# Side-chain replacements in a minibinder against a DUF1858 protein

The target was a bacterial DUF1858 domain-containing protein.

Target sequence: MNLKNDLGSQAIQDVLTSYPEIGEILQRYDIGCVTCKVGICLLKDVVSIHGLSKEDEAGIEAEINDYLTSKAA

Starting binder sequence: HMKRRAIRRKFRKVRRRLRKVEKLKKEKSPSRRKIGRFGAHIYEYKRLSSLFNEEEPDYDEIINLLNLLIEDLDELIDEIN

Computed backbone of the complex, before any changes:
């Protein structure tokens, strides 16, 4: 997974604090650990742990990167 | 080192809950979302074990995270049942 701003290597708790809309993206793909209290897994690892299809992982990657591009504009 | 003994007890509580989720996973066939949560909790357990073994562990932070992990595991167990 290749995310802008090195977000894949950041803890899910920090990502969701900085970018709540990414939480909404992940929830649409049925990622369960968006609501976890511990929140120390890296974003890329949270996604891969769910065993999604390659198509779904690519979809998450594209939506997050499109969102980040729109924020930069 | 009273905090270290308390932490070891909390690790035992986490391990018991992880074993219980593993059993429930076989019995109940939970959703992909719940299996992903279980996988994340295994990752968190391993990460916290590594932090506990560092030269200067942050015991208060580890206690806090273990308490949250226990809460998250109890919620997952309830949702699978």

All structures and effects on binding described here were computed predictions, not laboratory measurements.

## 1. A40M, E44S, R47Y and L68F

In the binder's second helix, Ala40 touched target Cys33, Glu44 touched target Val38, Ile40 and Cys41, and Arg47 lay against target Ile40. In its third helix, Leu68 met target Lys37. The predicted verdict on replacing all four was an improved binder, which became the working design.

Met40 reached target Cys33, Cys41, Val46, Ile49 and His50, while Phe68 covered target Lys37 and Val38. Ser44 and Tyr47 both touched target Ile40. Fuller coverage of this largely nonpolar surface probably helped, though no single replacement could be credited.

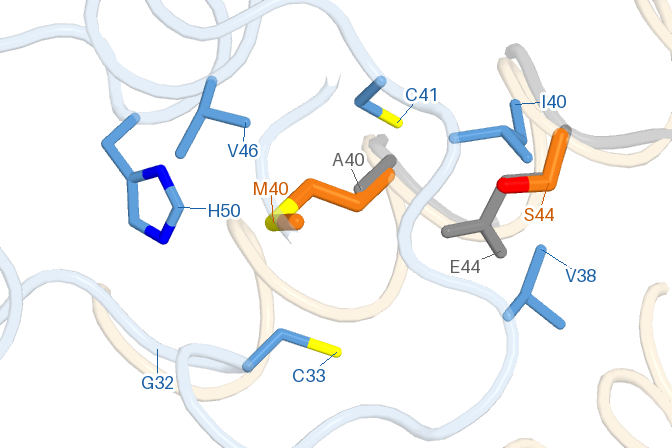
A40M and E44S near target Cys33, Ile40, Cys41 and Val46, with old side chains gray, new ones orange and target residues blue. Here and below, any dashes link polar atoms that lie close in one sampled model; a bond that most other predictions lack is treated as absent in the text.

## 2. Y43K

Binder Tyr43, in the second helix, rested against target Ile40, Cys41 and Ile49 and hydrogen-bonded to target Asp45. Set against the working design, Y43K was far inferior in predicted binding. Lysine touched only target Ile49 and formed no salt bridge with Asp45, suggesting that a flexible positive chain could not replace the broad ring and its hydroxyl.

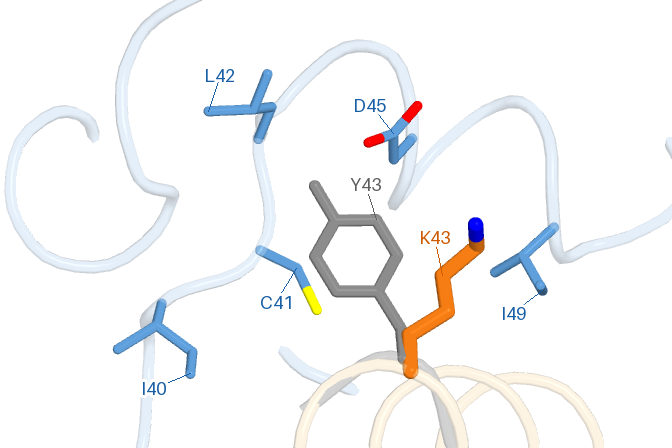
Y43K beside target Ile40, Cys41, Asp45 and Ile49.

## 3. R32K, G36A, Y43R and F68D

In the binder's second helix, Arg32 paired with target Asp30 and touched Leu52, while Gly36 grazed target Ile49 and His50. Binder Tyr43 and Phe68 supplied aromatic contacts. With these replacements, the predicted hold loosened greatly. No reliable bound arrangement emerged, possibly because both rings were lost.

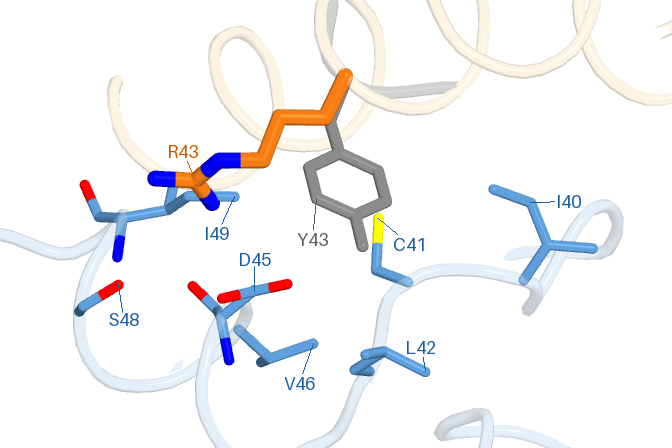
Y43R overlaid on the working design's pose, near target Ile40, Asp45 and Ile49.

## 4. F38H

Binder Phe38, in the second helix, had no consistent contact with the target. As I read the prediction, F38H was a non-event for binding. Histidine made no lasting contact either, which probably explained the tolerance. Phenylalanine stayed.

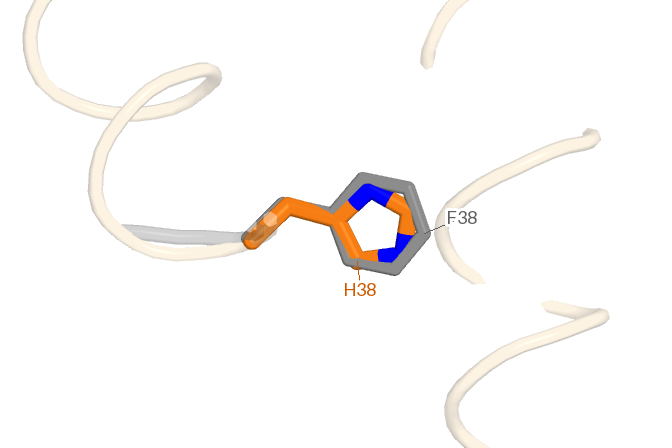
F38H, with no target residue close enough to be drawn.

## 5. G36E, Y43K, S44W and D72Y

Binder Asp72, in the third helix, touched target Cys36 and hydrogen-bonded to the backbone of target Lys37 and Val38. Binder Gly36, Tyr43 and Ser44 lay by target His50, Asp45 and Ile40, respectively. The computed call on this candidate was much worse. It could not be placed with confidence; crowding and lost hydrogen bonds were both plausible causes.

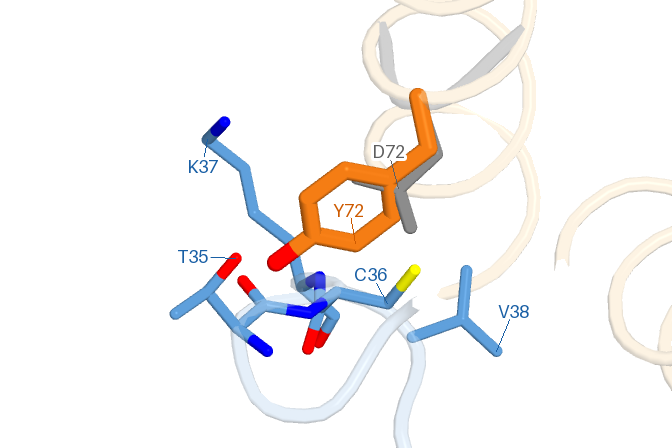
D72Y overlaid on the working design's pose, near target Cys36, Lys37 and Val38.

## 6. L69I

Binder Leu69, in the third helix, leaned on target Val38. The predicted verdict on L69I was a severely impaired binder. Isoleucine only brushed that valine, and contacts shifted elsewhere, with binder Arg33 losing target Ile31. Branching nearer the backbone apparently spoiled the fit despite the unchanged size.

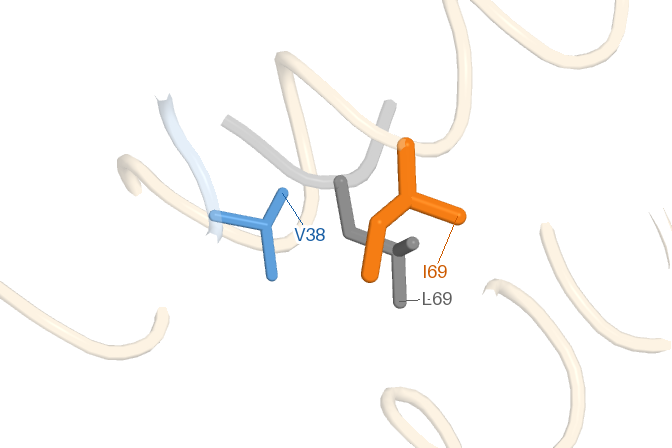
L69I beside target Val38.

## 7. L65F, F68E, L69F and D72E

Binder Leu65 grazed target Val38 and Ile40, while its third-helix neighbours Phe68, Leu69 and Asp72 together covered target Cys36 through Val38. Compared with the working design, this candidate's modelled binding was far inferior. No dependable complex emerged. The replacements may have disrupted the fit around this target loop, but their effects could not be separated.

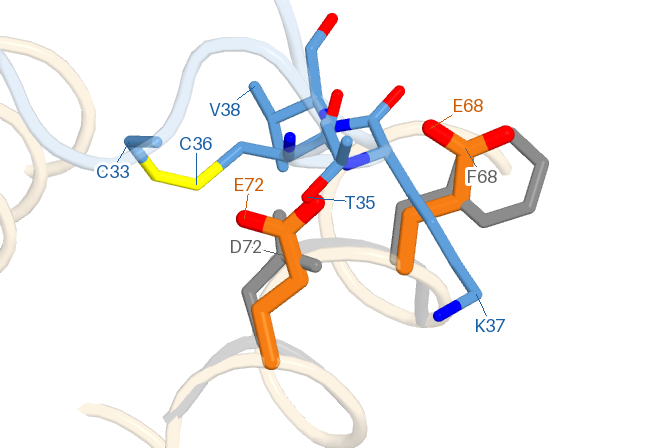
D72E and F68E overlaid on the working design's pose, near target Cys36, Lys37 and Val38.

## 8. R37N, Y43R, S44A and L65F

Binder Arg37, in the second helix, lay on target Gly32 and Cys33, and binder Tyr43, Ser44 and Leu65 bordered target Ile40. With these replacements, the expected hold weakened sharply. The binder's placement was uncertain, and losing Tyr43 was one likely contributor.

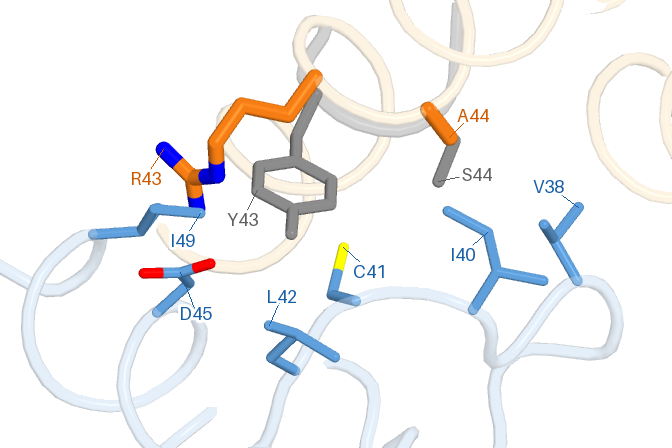
Y43R and S44A overlaid on the working design's pose, near target Ile40, Cys41 and Asp45.

## 9. Y43E

This candidate put glutamate in place of binder Tyr43, the hydrogen-bond partner of target Asp45. I read Y43E as a large predicted loss for binding. No trustworthy pose remained. Repulsion from the aspartate was possible, but since lysine also fared badly, the missing ring seemed the common cause.

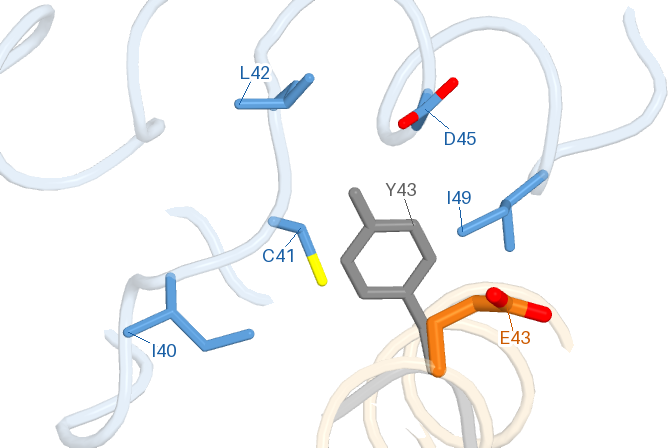
Y43E near target Ile40, Cys41, Asp45 and Ile49.

## 10. M40N

Binder Met40 nestled among target Cys33, Cys41, Val46, Ile49 and His50. For M40N, the modelled call was far worse. Asparagine no longer reached target Val46 or His50, and was probably too short and polar for this patch.

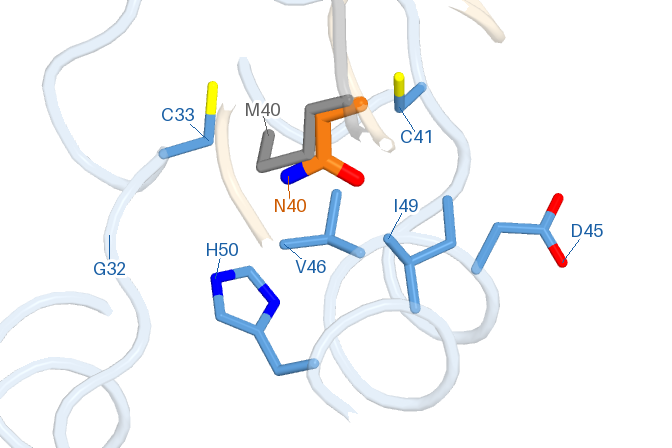
M40N among target Cys33, Cys41, Val46, Ile49 and His50.

## 11. F68Y

Binder Phe68 lay across target Lys37 and Val38. The computed verdict on F68Y was an equivalent binder. Tyrosine kept both contacts, suggesting that the ring did the work and the hydroxyl added little. The working design retained phenylalanine.

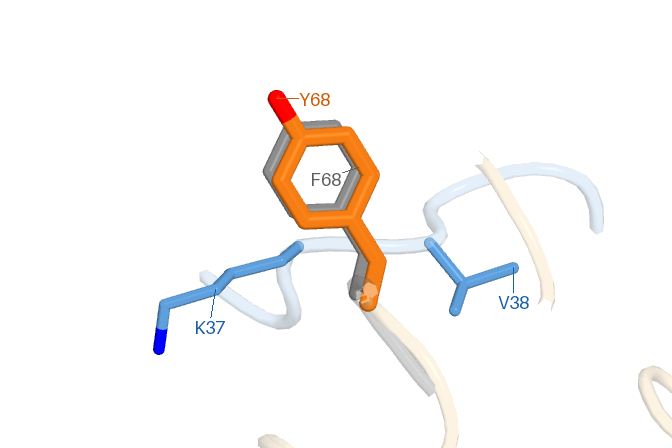
F68Y beside target Lys37 and Val38.

## 12. R37S

Binder Arg37 covered target Gly32 and Cys33 without forming a salt bridge. Set beside the working design, R37S was markedly inferior in predicted binding. Serine only skimmed the glycine and lost the cysteine, probably because it offered too little nonpolar surface.

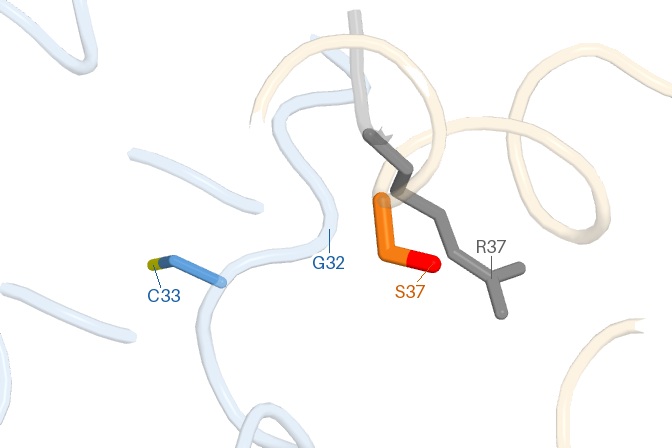
R37S beside target Gly32 and Cys33.

## 13. R32Y

Binder Arg32 formed a salt bridge with target Asp30 and touched target Leu52. With R32Y, the modelled hold slackened greatly. Tyrosine still touched both and added a hydrogen bond to the backbone of target Tyr29, but this apparently could not compensate for the lost charge pair.

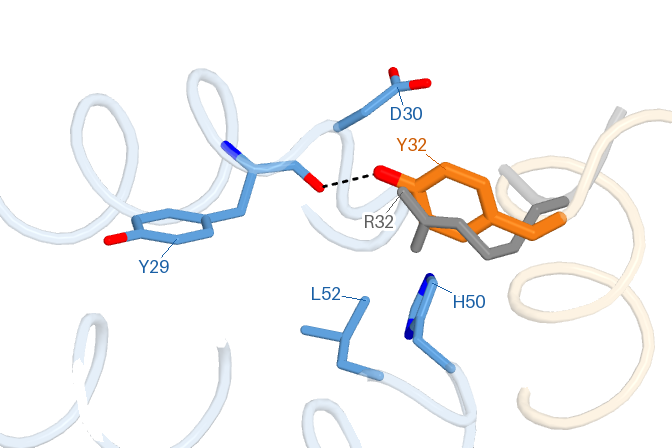
R32Y near target Tyr29, Asp30 and Leu52.

## 14. M40Y

Binder Met40 occupied the patch between target Cys33, Cys41 and Val46. To my eye, M40Y was a heavy loss for predicted binding. No convincing complex was obtained. The rigid ring probably could not fit where flexible methionine had.

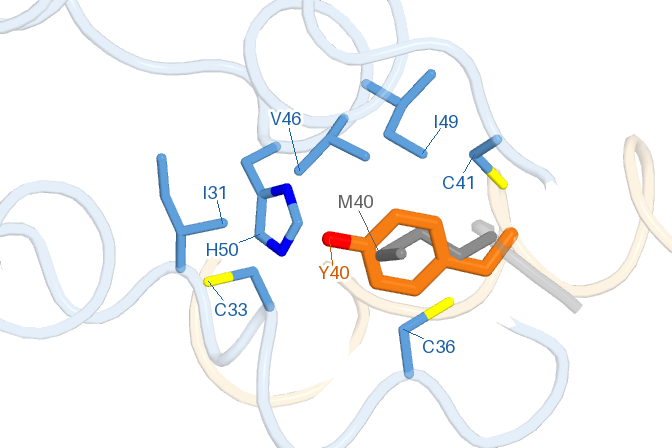
M40Y among target Cys33, Cys41, Val46 and His50.

## 15. R33F, S44I, L69I and D72L

Binder Arg33, in the second helix, paired with target Asp30, hydrogen-bonded to the backbone of target Ile31 and touched target Gly32. Binder Ser44, Leu69 and Asp72 met target Ile40, Val38 and Lys37, respectively. The predicted call was much worse. No pose was secure. L69I had been damaging alone, and lost polar contacts may have added to the harm.

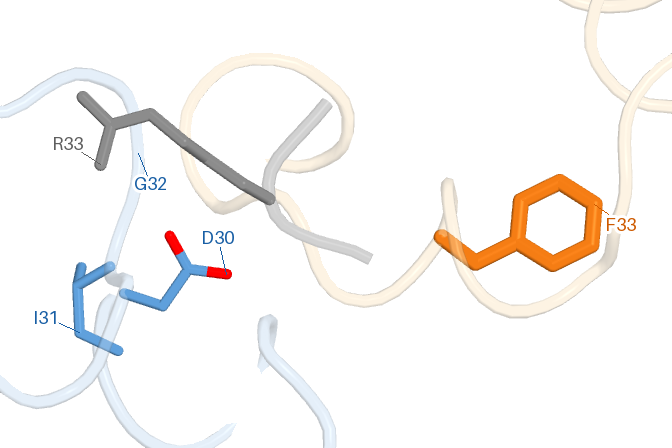
R33F overlaid on the working design's pose, near target Asp30, Ile31 and Gly32.

## 16. Y43R

Here Y43R came alone, replacing the binder ring that spanned target Ile40, Cys41, Asp45 and Ile49. The modelled verdict was a greatly impaired binder. Although arginine can pair with aspartate, no reliable arrangement appeared, again suggesting that the site needed tyrosine's shape more than a charge.

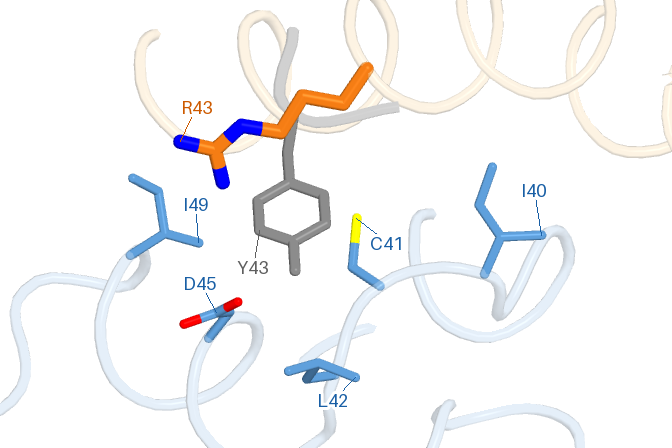
Y43R near target Ile40, Cys41, Asp45 and Ile49.

## 17. G36L

Binder Gly36 made only glancing contact with target Ile49 and His50. Against the working design, the computed binding of G36L was far inferior. Its placement was unresolved. Glycine probably allowed the helix a close approach that left no room for leucine.

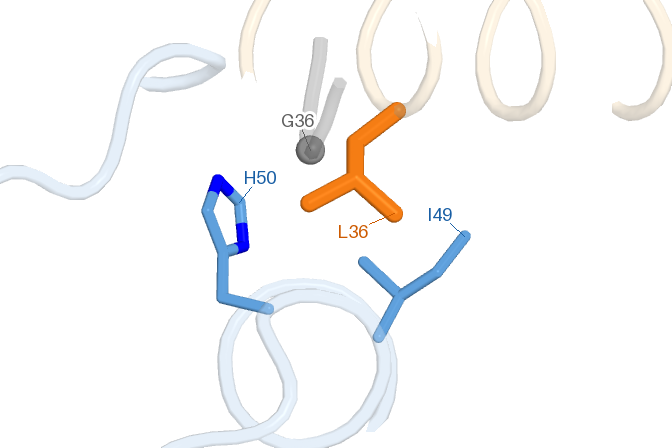
G36L beside target Ile49 and His50.

## 18. R37V

This candidate substituted valine for binder Arg37, which rested on target Gly32 and Cys33. With R37V, the predicted hold tightened, and the replacement joined the working design.

Valine kept both contacts. Binder Arg32 gained a hydrogen bond to the backbone of target His50, while binder Arg33 lost its bond to target Ile31. Taken with the serine result, this suggested that the site rewarded nonpolar contact, which valine supplied more compactly than arginine.

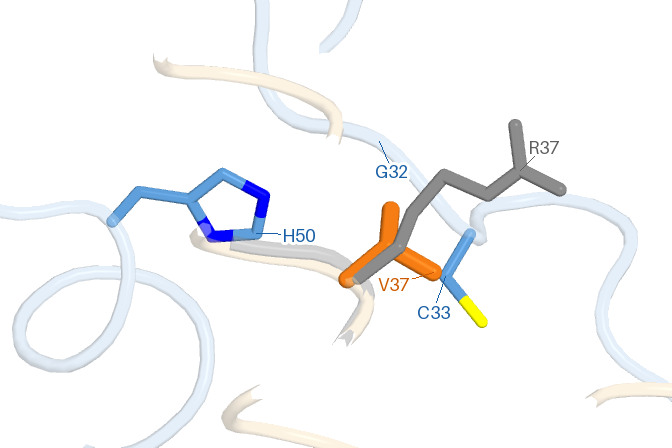
R37V near target Gly32, Cys33 and His50.

## The final design and the target's preferences

Candidate 18 was the best overall. It carried R37V, A40M, E44S, R47Y and L68F, had a confidently modelled interface, and was predicted to bind far better than the start.

Final binder sequence: HMKRRAIRRKFRKVRRRLRKVEKLKKEKSPSRRKIGVFGMHIYSYKYLSSLFNEEEPDYDEIINLLNFLIEDLDELIDEIN

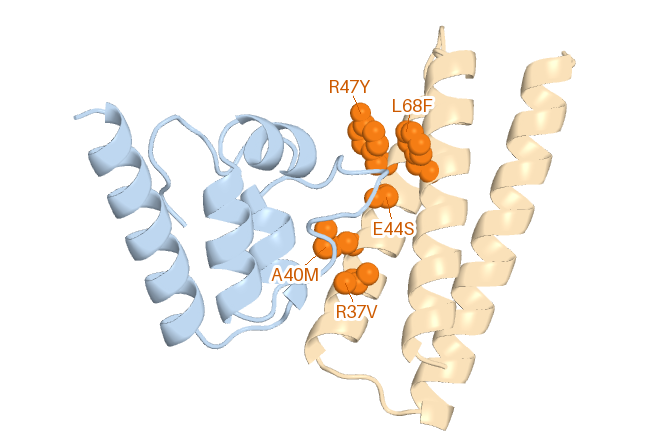
The whole final complex, with the target pale blue, the binder pale orange and side chains that differ from the start as orange spheres.

On the binder's second helix, the predictions favored flexible, nonpolar Met40 against the patch around target Val46, and Tyr43 for both ring contact and a hydrogen bond to target Asp45. They also favored compact Val37, tiny Gly36 and positive Arg32, which joined binder Arg33 in pairing with target Asp30. Binder Ser44 and Tyr47 touched target Ile40 but were never tested alone.

On the third helix, they favored Leu69 against target Val38 and accepted either phenylalanine or tyrosine at position 68. Binder Glu71 paired with target Lys37, and binder Asp72 bonded to that loop's backbone, though neither contribution was isolated.

The predictions argued against charged residues at binder position 43, short polar or bulky aromatic ones at 40, bulk at 36, serine at 37, tyrosine at 32 and even isoleucine at 69.